How does a small helical protein hold on to a surface that is part greasy, part bare backbone and part acid? Nonpolar side chains need to be covered, backbone groups need hydrogen-bond partners to replace the water they lose, and carboxylates need either solvent or a nearby positive charge. The site we are studying, on a TusA-related sulfurtransferase from Anaerobranca, poses all these problems across a helix, the neighbouring strands and their loops. Every structure and outcome here is a computed prediction, untested by experiment.

The target's sequence is: MKEHFFNCGTETSLDLKRLRKQLKEMEVNDRIVIRLEGADAQQSEGIVEELERQGFDFQPHGGHEREYYYTAIKTR

Our starting point is an 88-residue minibinder: MVFSIEEIEDKLDEIYDKLARKHPGFSESTFDFMKFMILRQARRNLERMSDEEAQEETEKLIKRFVRLFARILERRERRELREELERQ

Here is the predicted structure of the unmutated complex.
Amino acid sequence: MKEHFFNCGTETSLDLKRLRKQLKEMEVNDRIVIRLEGADAQQSEGIVEELERQGFDFQPHGGHEREYYYTAIKTR
Amino acid sequence: MVFSIEEIEDKLDEIYDKLARKHPGFSESTFDFMKFMILRQARRNLERMSDEEAQEETEKLIKRFVRLFARILERRERRELREELERQ
């Protein structure tokens, strides 16, 4: 069981391509934290679509310190 | 017909109350994520288009995010129910 980290910047389509590749290479029960530094609403929707398509269980997080991120685990 | 960030925020707080009652697992952290993304985009919409266009685009965004987050919550509830039944 490995933990992975991914940071989304302002390069929406390139970041989504990179994310898609990393998610595809992850094994079942691997975990990932996807940080949204400067991501916009369209990018956050795109991230959810990729997580759903690739069989992840995930949760969005926000709160104190203005940190916004997803935590996810691959279930299939 | 007045469209303001304050009115959007009030609407989102009402949506949170409804979602939290229906979905006990809907955390304040998850709502803060949704609220931040919607409000940031609403501010951008107001800067880049007419008030009428900004209202329309922002309302579409709110509907998409509410549907998205409800789907996320329902998936999690089904998983938790399945796990609970397996323990019985």
């Amino acid at each position: 069981m490995k933990e992975h980290f991914f940071n989304c910047g302002t390069e929406t389509s390139l970041d989504l391509k990179r994310l898609r590749k990393q998610l595809k290479e992850m094994e079942v029960n691997d975990r990932i934290v996807i940080r949204l530094e400067g991501a916009d609403a369209q990018q956050s929707e795109g991230i959810v679509e990729e997580l759903e398509r690739q069989g992840f269980d995930f949760q969005p997080h926000g709160g104190h310190e203005r940190e916004y991120y997803y935590t996810a685990i691959k279930t299939r | 017909m007045v469209f303001s960030i304050e009115e959007i925020e009030d609407k989102l707080d009402e949506i949170y109350d409804k979602l939290a009652r229906k979905h006990p697992g809907f955390s304040e952290s998850t709502f803060d994520f949704m609220k931040f993304m919607i409000l940031r985009q609403a501010r951008r919409n107001l800067e880049r288009m007419s008030d009428e266009e900004a209202q329309e685009e922002t309302e579409k965004l709110i509907k998409r995010f509410v549907r998205l987050f409800a789907r996320i919550l329902e998936r999690r509830e089904r998983r938790e129910l399945r796990e609970e039944l397996e323990r019985q």

The binder meets the target with its second and third helices. Each variant makes one mutation in the running best and is compared with it.

What is the expected binding outcome of F33D, in the binder's second helix? Probably diminished binding. The phenylalanine lies among the target's L36, S44, P60, H61, Y68 and Y70, a largely nonpolar setting that suits an aromatic ring. With aspartate, the complex cannot be placed reliably, so we have no new contacts to inspect. The likely trouble is that a short, charged side chain leaves the space unfilled and is costly to pull out of water. We keep F33.

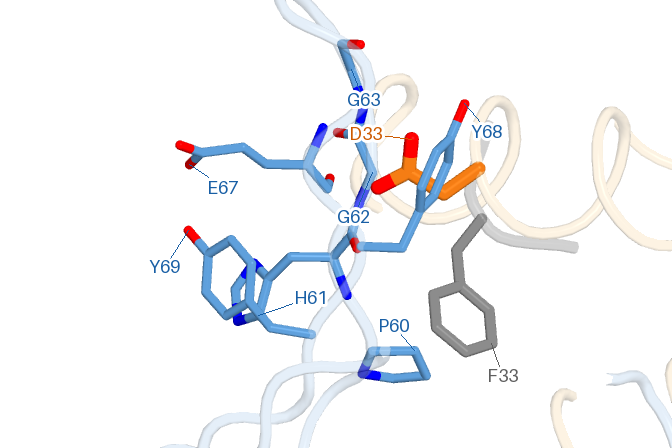
F33D, laid onto the earlier pose near the target's P60, H61 and Y68, with the old side chain gray, the new one orange and target residues blue. Throughout, dashed lines are the polar contacts of just the one model drawn; some don't hold up in repeat predictions, and the text doesn't count them.

Does the R75D variant show enhanced affinity over the running best? No, predicted affinity is diminished. From the third helix, R75 forms a salt bridge with the target's E52 and a hydrogen bond to the backbone of its F56. The variant's pose is uncertain, but aspartate lacks arginine's reach and would bring a negative charge toward an acidic patch. Losing the arginine's interactions probably hurts, and repulsion may add to it.

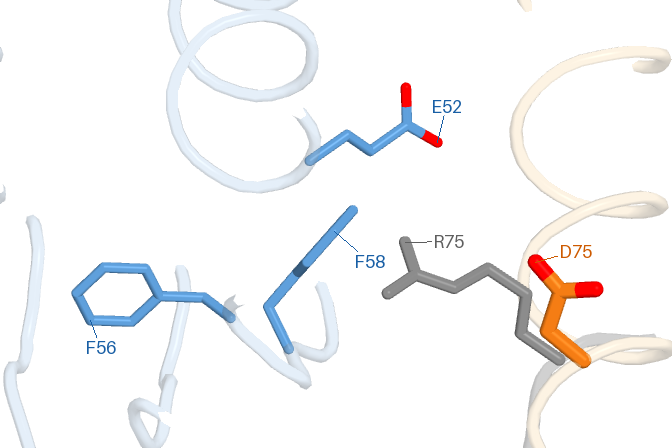
R75D, superposed on the earlier pose, with the target's E52, F56 and F58.

Consider I72F, also in the third helix. Does it raise, lower, or preserve binding to the target? It is predicted to preserve it, more or less. The isoleucine rests against the target's F58, and we might imagine a second ring pairing well there. Yet the larger side chain brings no evident gain, and no dependable pose emerges to show where it goes. The starting design remains the running best.

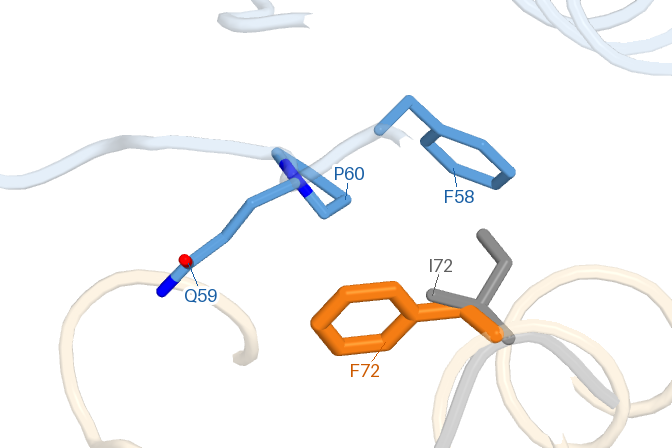
I72F beside the target's F58, Q59 and P60.

Does R40W make this a better binder? No, in the prediction it is little different. R40, in the second helix, donates a hydrogen bond to the backbone of the target's loop residue A39. Tryptophan gives up the charge and offers a broad ring with a single donor, though its placement is unresolved. The arginine's bond may be dispensable, or the ring may compensate for it. With nothing gained, R40 stays.

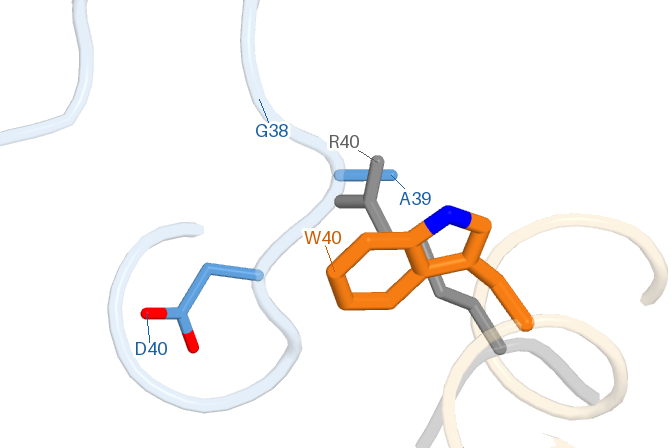
R40W next to the target's G38, A39 and D40.

How does F69I change affinity for the target? It probably leaves it about unchanged. F69 reaches from the third helix to lie against the target's P60, a familiar pairing of an aromatic face with a proline ring. Isoleucine is still nonpolar, which may help, but without a trustworthy pose we cannot say that it makes the same contact. The phenylalanine is retained.

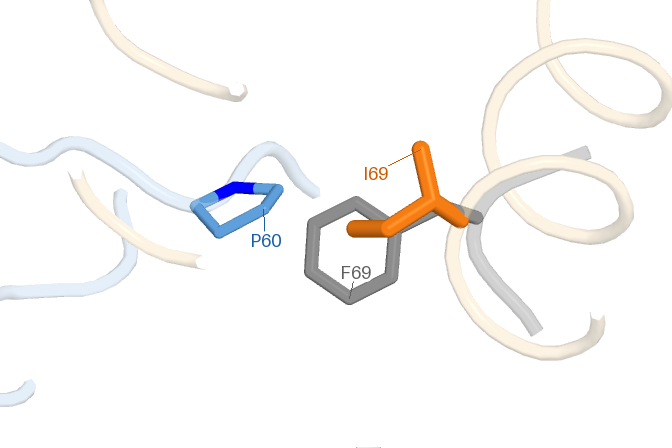
F69I and the target's P60.

What is the binding verdict on R75Y? Unfavorable: weaker binding is predicted. Tyrosine is large and can donate a hydrogen bond, but it cannot replace the salt bridge to the target's E52, and again the pose is uncertain. Since a neutral replacement fares poorly, as the acidic one did, repulsion alone is an unlikely explanation. The position seems to value arginine's positive charge and long reach, so we leave it alone.

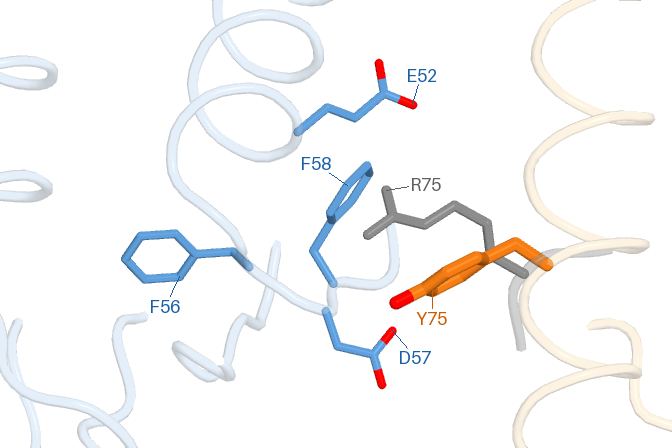
R75Y, overlaid on the earlier pose, with the target's E52, F56, D57 and F58.

What should we expect for binding from L68I? Probably no real change. Leucine and isoleucine at this third-helix position both touch V48 on the target's helix, so moving the branch point preserves the nonpolar contact. Elsewhere, the binder's R75 loses its hydrogen bond to the target's F56 backbone at no apparent net cost, hinting that its charge matters more than that bond. We continue with the starting design.

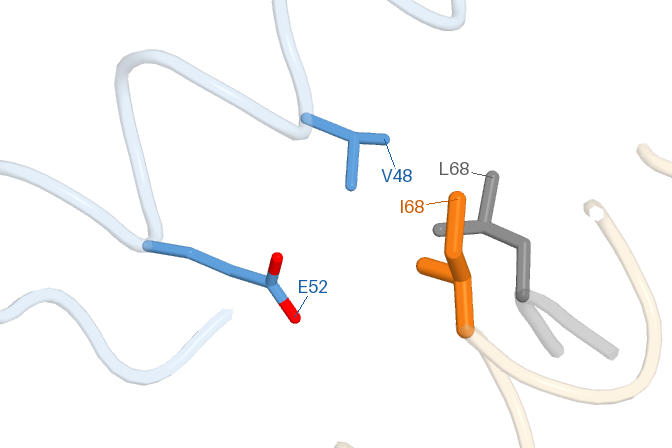
L68I with the target's V48 and E52.

Does the T30N variant show higher affinity than the running best? Yes, predicted affinity is enhanced. The threonine, in the second helix, hydrogen-bonds to the target's Q59 and to the backbone of P60, and also leans on that proline. Asparagine keeps only the backbone bond. Its amide may make that bond with better geometry, but the contacts themselves do not explain the gain. T30N enters the running best.

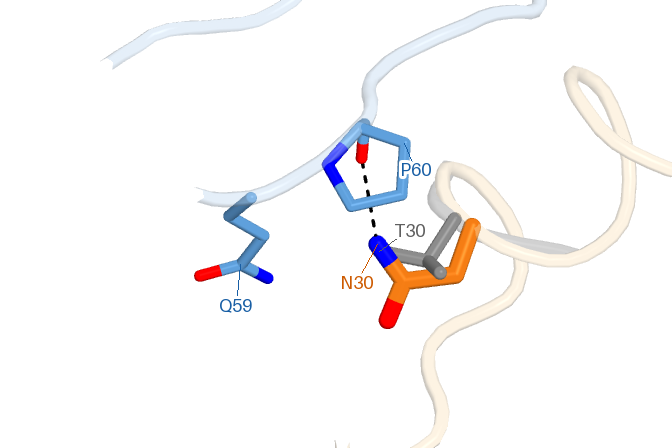
T30N alongside the target's Q59 and P60.

Now take M37F, further along the same helix. Does it raise, lower, or preserve binding? The prediction is that it raises it. Methionine touches just the target's L36, whereas phenylalanine keeps that contact and spreads to the target's D40, A41 and Y68. A broad, rigid ring plausibly fills this space between strands and helix more completely than a thin, flexible chain. We carry M37F forward with T30N.

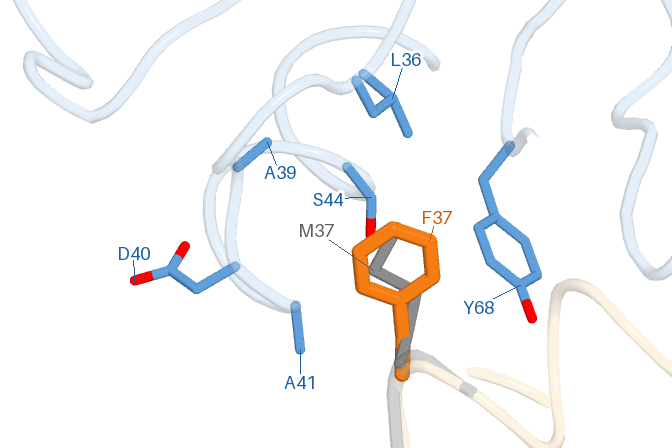
M37F among the target's L36, D40, A41 and Y68.

Does F36H give us a better binder? Yes, it is predicted to. The binder's F36, also in the second helix, lies against the target's Y68, and histidine does the same. Because the partner is unchanged, the reason is not obvious. Perhaps a smaller, more polar ring suits a spot near water and the tyrosine's hydroxyl. F36H joins the running best.

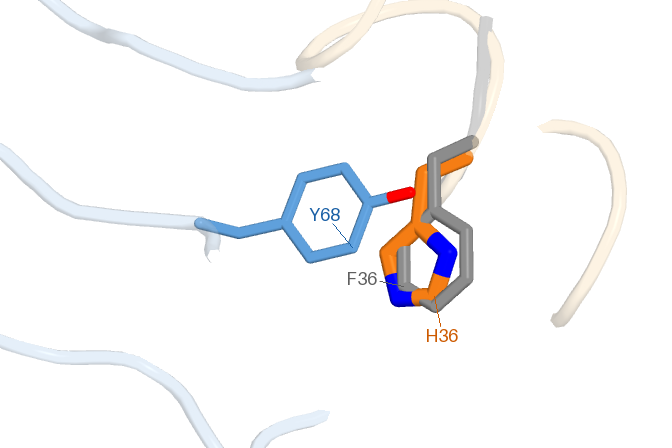
F36H against the target's Y68.

How does F69L change affinity for the target? It probably lowers it, and by a large margin. Where phenylalanine sits firmly on the target's P60, leucine hardly grazes it, and further along the helix R79 stops packing against the target's D57. Lost coverage of the proline may contribute. But remember that isoleucine was tolerated in the starting design, so we cannot claim that only a ring will do. Side-chain shape or the intervening mutations may matter. F69 stays.

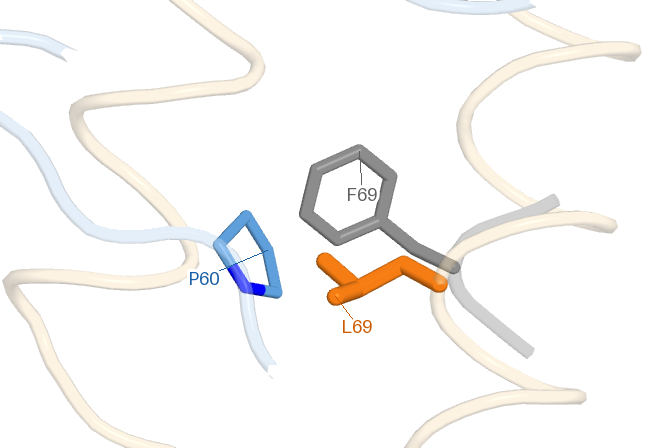
F69L near the target's P60.

What is the binding verdict on I72A? Favorable: stronger binding is expected. In the running best, isoleucine touches the target's F58 and P60, and alanine retains only F58. But look at the rest of the binder. F69 now reaches the target's F58, N30 settles against P60, and H36 gains a hydrogen bond to Y68, although R79 loses its packing on D57. Trimming the side chain may let the helices seat more snugly, which is consistent with the bulkier phenylalanine having offered no gain. We adopt I72A.

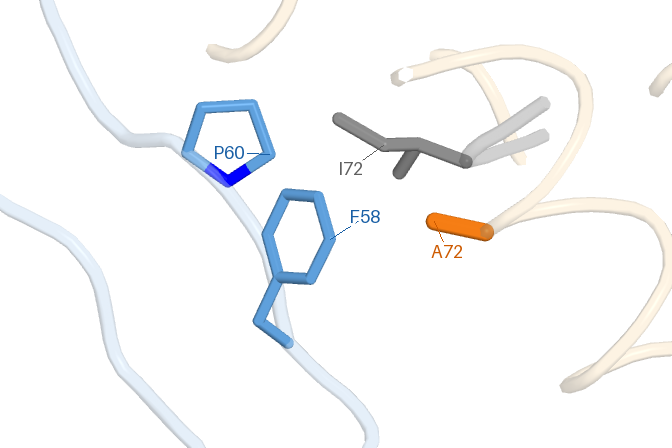
I72A with the target's F58 and P60.

What binding outcome do we expect from F37H? Probably weaker binding. Histidine still touches the target's Y68 and adds a hydrogen bond to S44, but gives up phenylalanine's contacts with L36, D40 and A41. Nearby, the binder's Q41 picks up the target's A41, while F33 loses touch with S44. The new bond apparently cannot pay for the lost packing. Phenylalanine has now outdone both methionine and histidine here, suggesting that broad nonpolar coverage is what counts, and it stays.

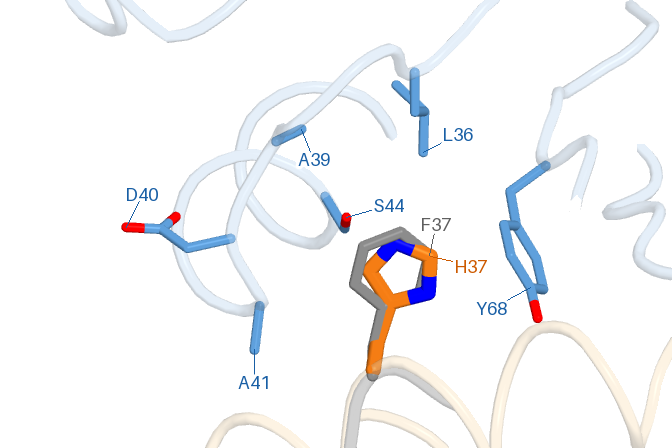
F37H surrounded by the target's L36, A41, S44 and Y68.

Does the R87N variant bind more tightly than the running best? No, the two are predicted to be comparable. This position lies at the far end of the third helix, where neither arginine nor asparagine makes a lasting contact with the target. The binder's F33 slips away from the target's S44, with no clear consequence. Positive charge this far from the interface seems to matter little, and the mutation is not kept.

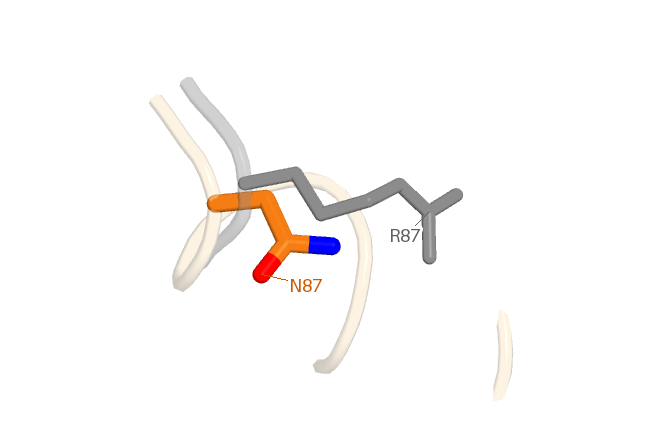
R87N, with no target residue close enough to be drawn.

Consider L61E, earlier in the third helix. Does it raise, lower, or preserve binding? It is predicted to lower it sharply. Leucine covers the target's A41, while the glutamate variant yields no reliable arrangement of the complex. We can infer that a carboxylate is a poor partner for alanine's methyl group, especially with the target's acidic E45 one turn away. We keep L61.

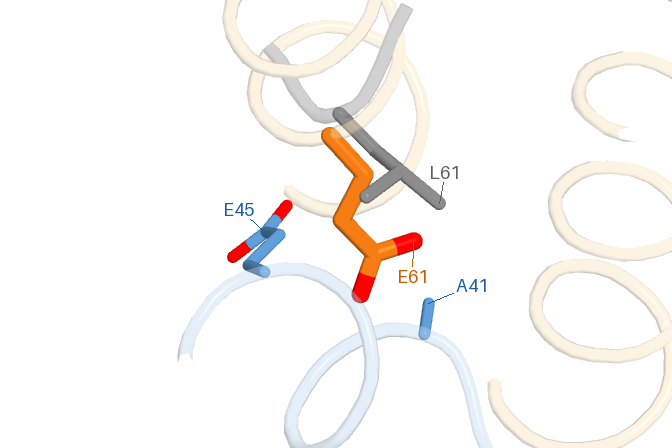
L61E close to the target's A41 and E45.

Does F69L make a better binder now that A72 is in place? No, the prediction is again for a far worse one. Phenylalanine now spans the target's F58 and P60, and leucine holds only P60. The binder's R79 regains its packing on D57, but F33 loses the target's S44, F65 loses A41, and L68 loses E45. Leucine thus fares badly even when it reaches the proline, and the scattered losses suggest that this position helps set how both helices sit. F69 remains.

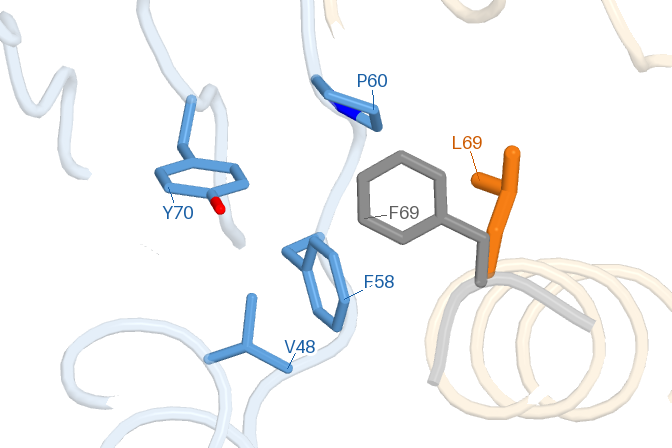
F69L with the target's V48, F58, P60 and Y70.

The best design overall carries T30N, F36H, M37F and I72A. It is predicted to bind far better than the start, and its interface is modelled with confidence.

Its sequence is: MVFSIEEIEDKLDEIYDKLARKHPGFSESNFDFMKHFILRQARRNLERMSDEEAQEETEKLIKRFVRLFARALERRERRELREELERQ

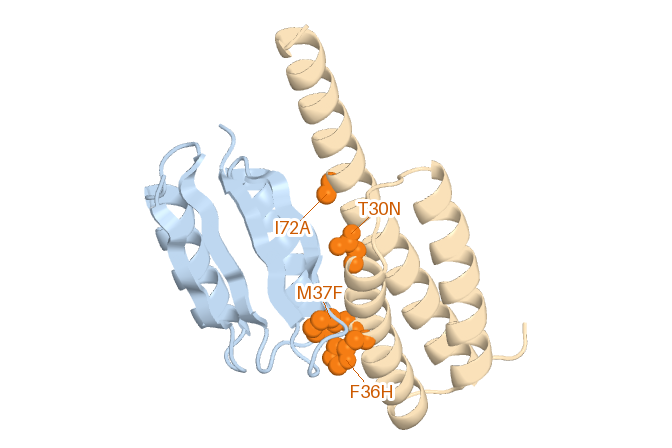
The whole final complex, with the target pale blue, the binder pale orange and the side chains that differ from the start as orange spheres.

So what does this target want from a binder? The predictions favor a nonpolar centre, with phenylalanines at binder positions 33 and 37 covering the area around the target's L36 and Y68, and leucine at 61 over its A41. They favor phenylalanine at 69 across the target's F58 and P60, with a small alanine nearby at 72. Position 68 accepts either leucine or isoleucine against V48.

Around that centre, they favor asparagine at 30 bonding to the target's P60 backbone, histidine at 36 against its Y68, and arginine at 75, which in the final model bridges E52 and D57. The binder's S29 bonds to the backbone of G62, and R64, R71 and R79 pair with E45, E52 and D57, though these positions were never varied. The predictions argue against acids at 33, 61 or 75, tyrosine at 75, leucine at 69, and trading the broad packing at 37 for a hydrogen bond.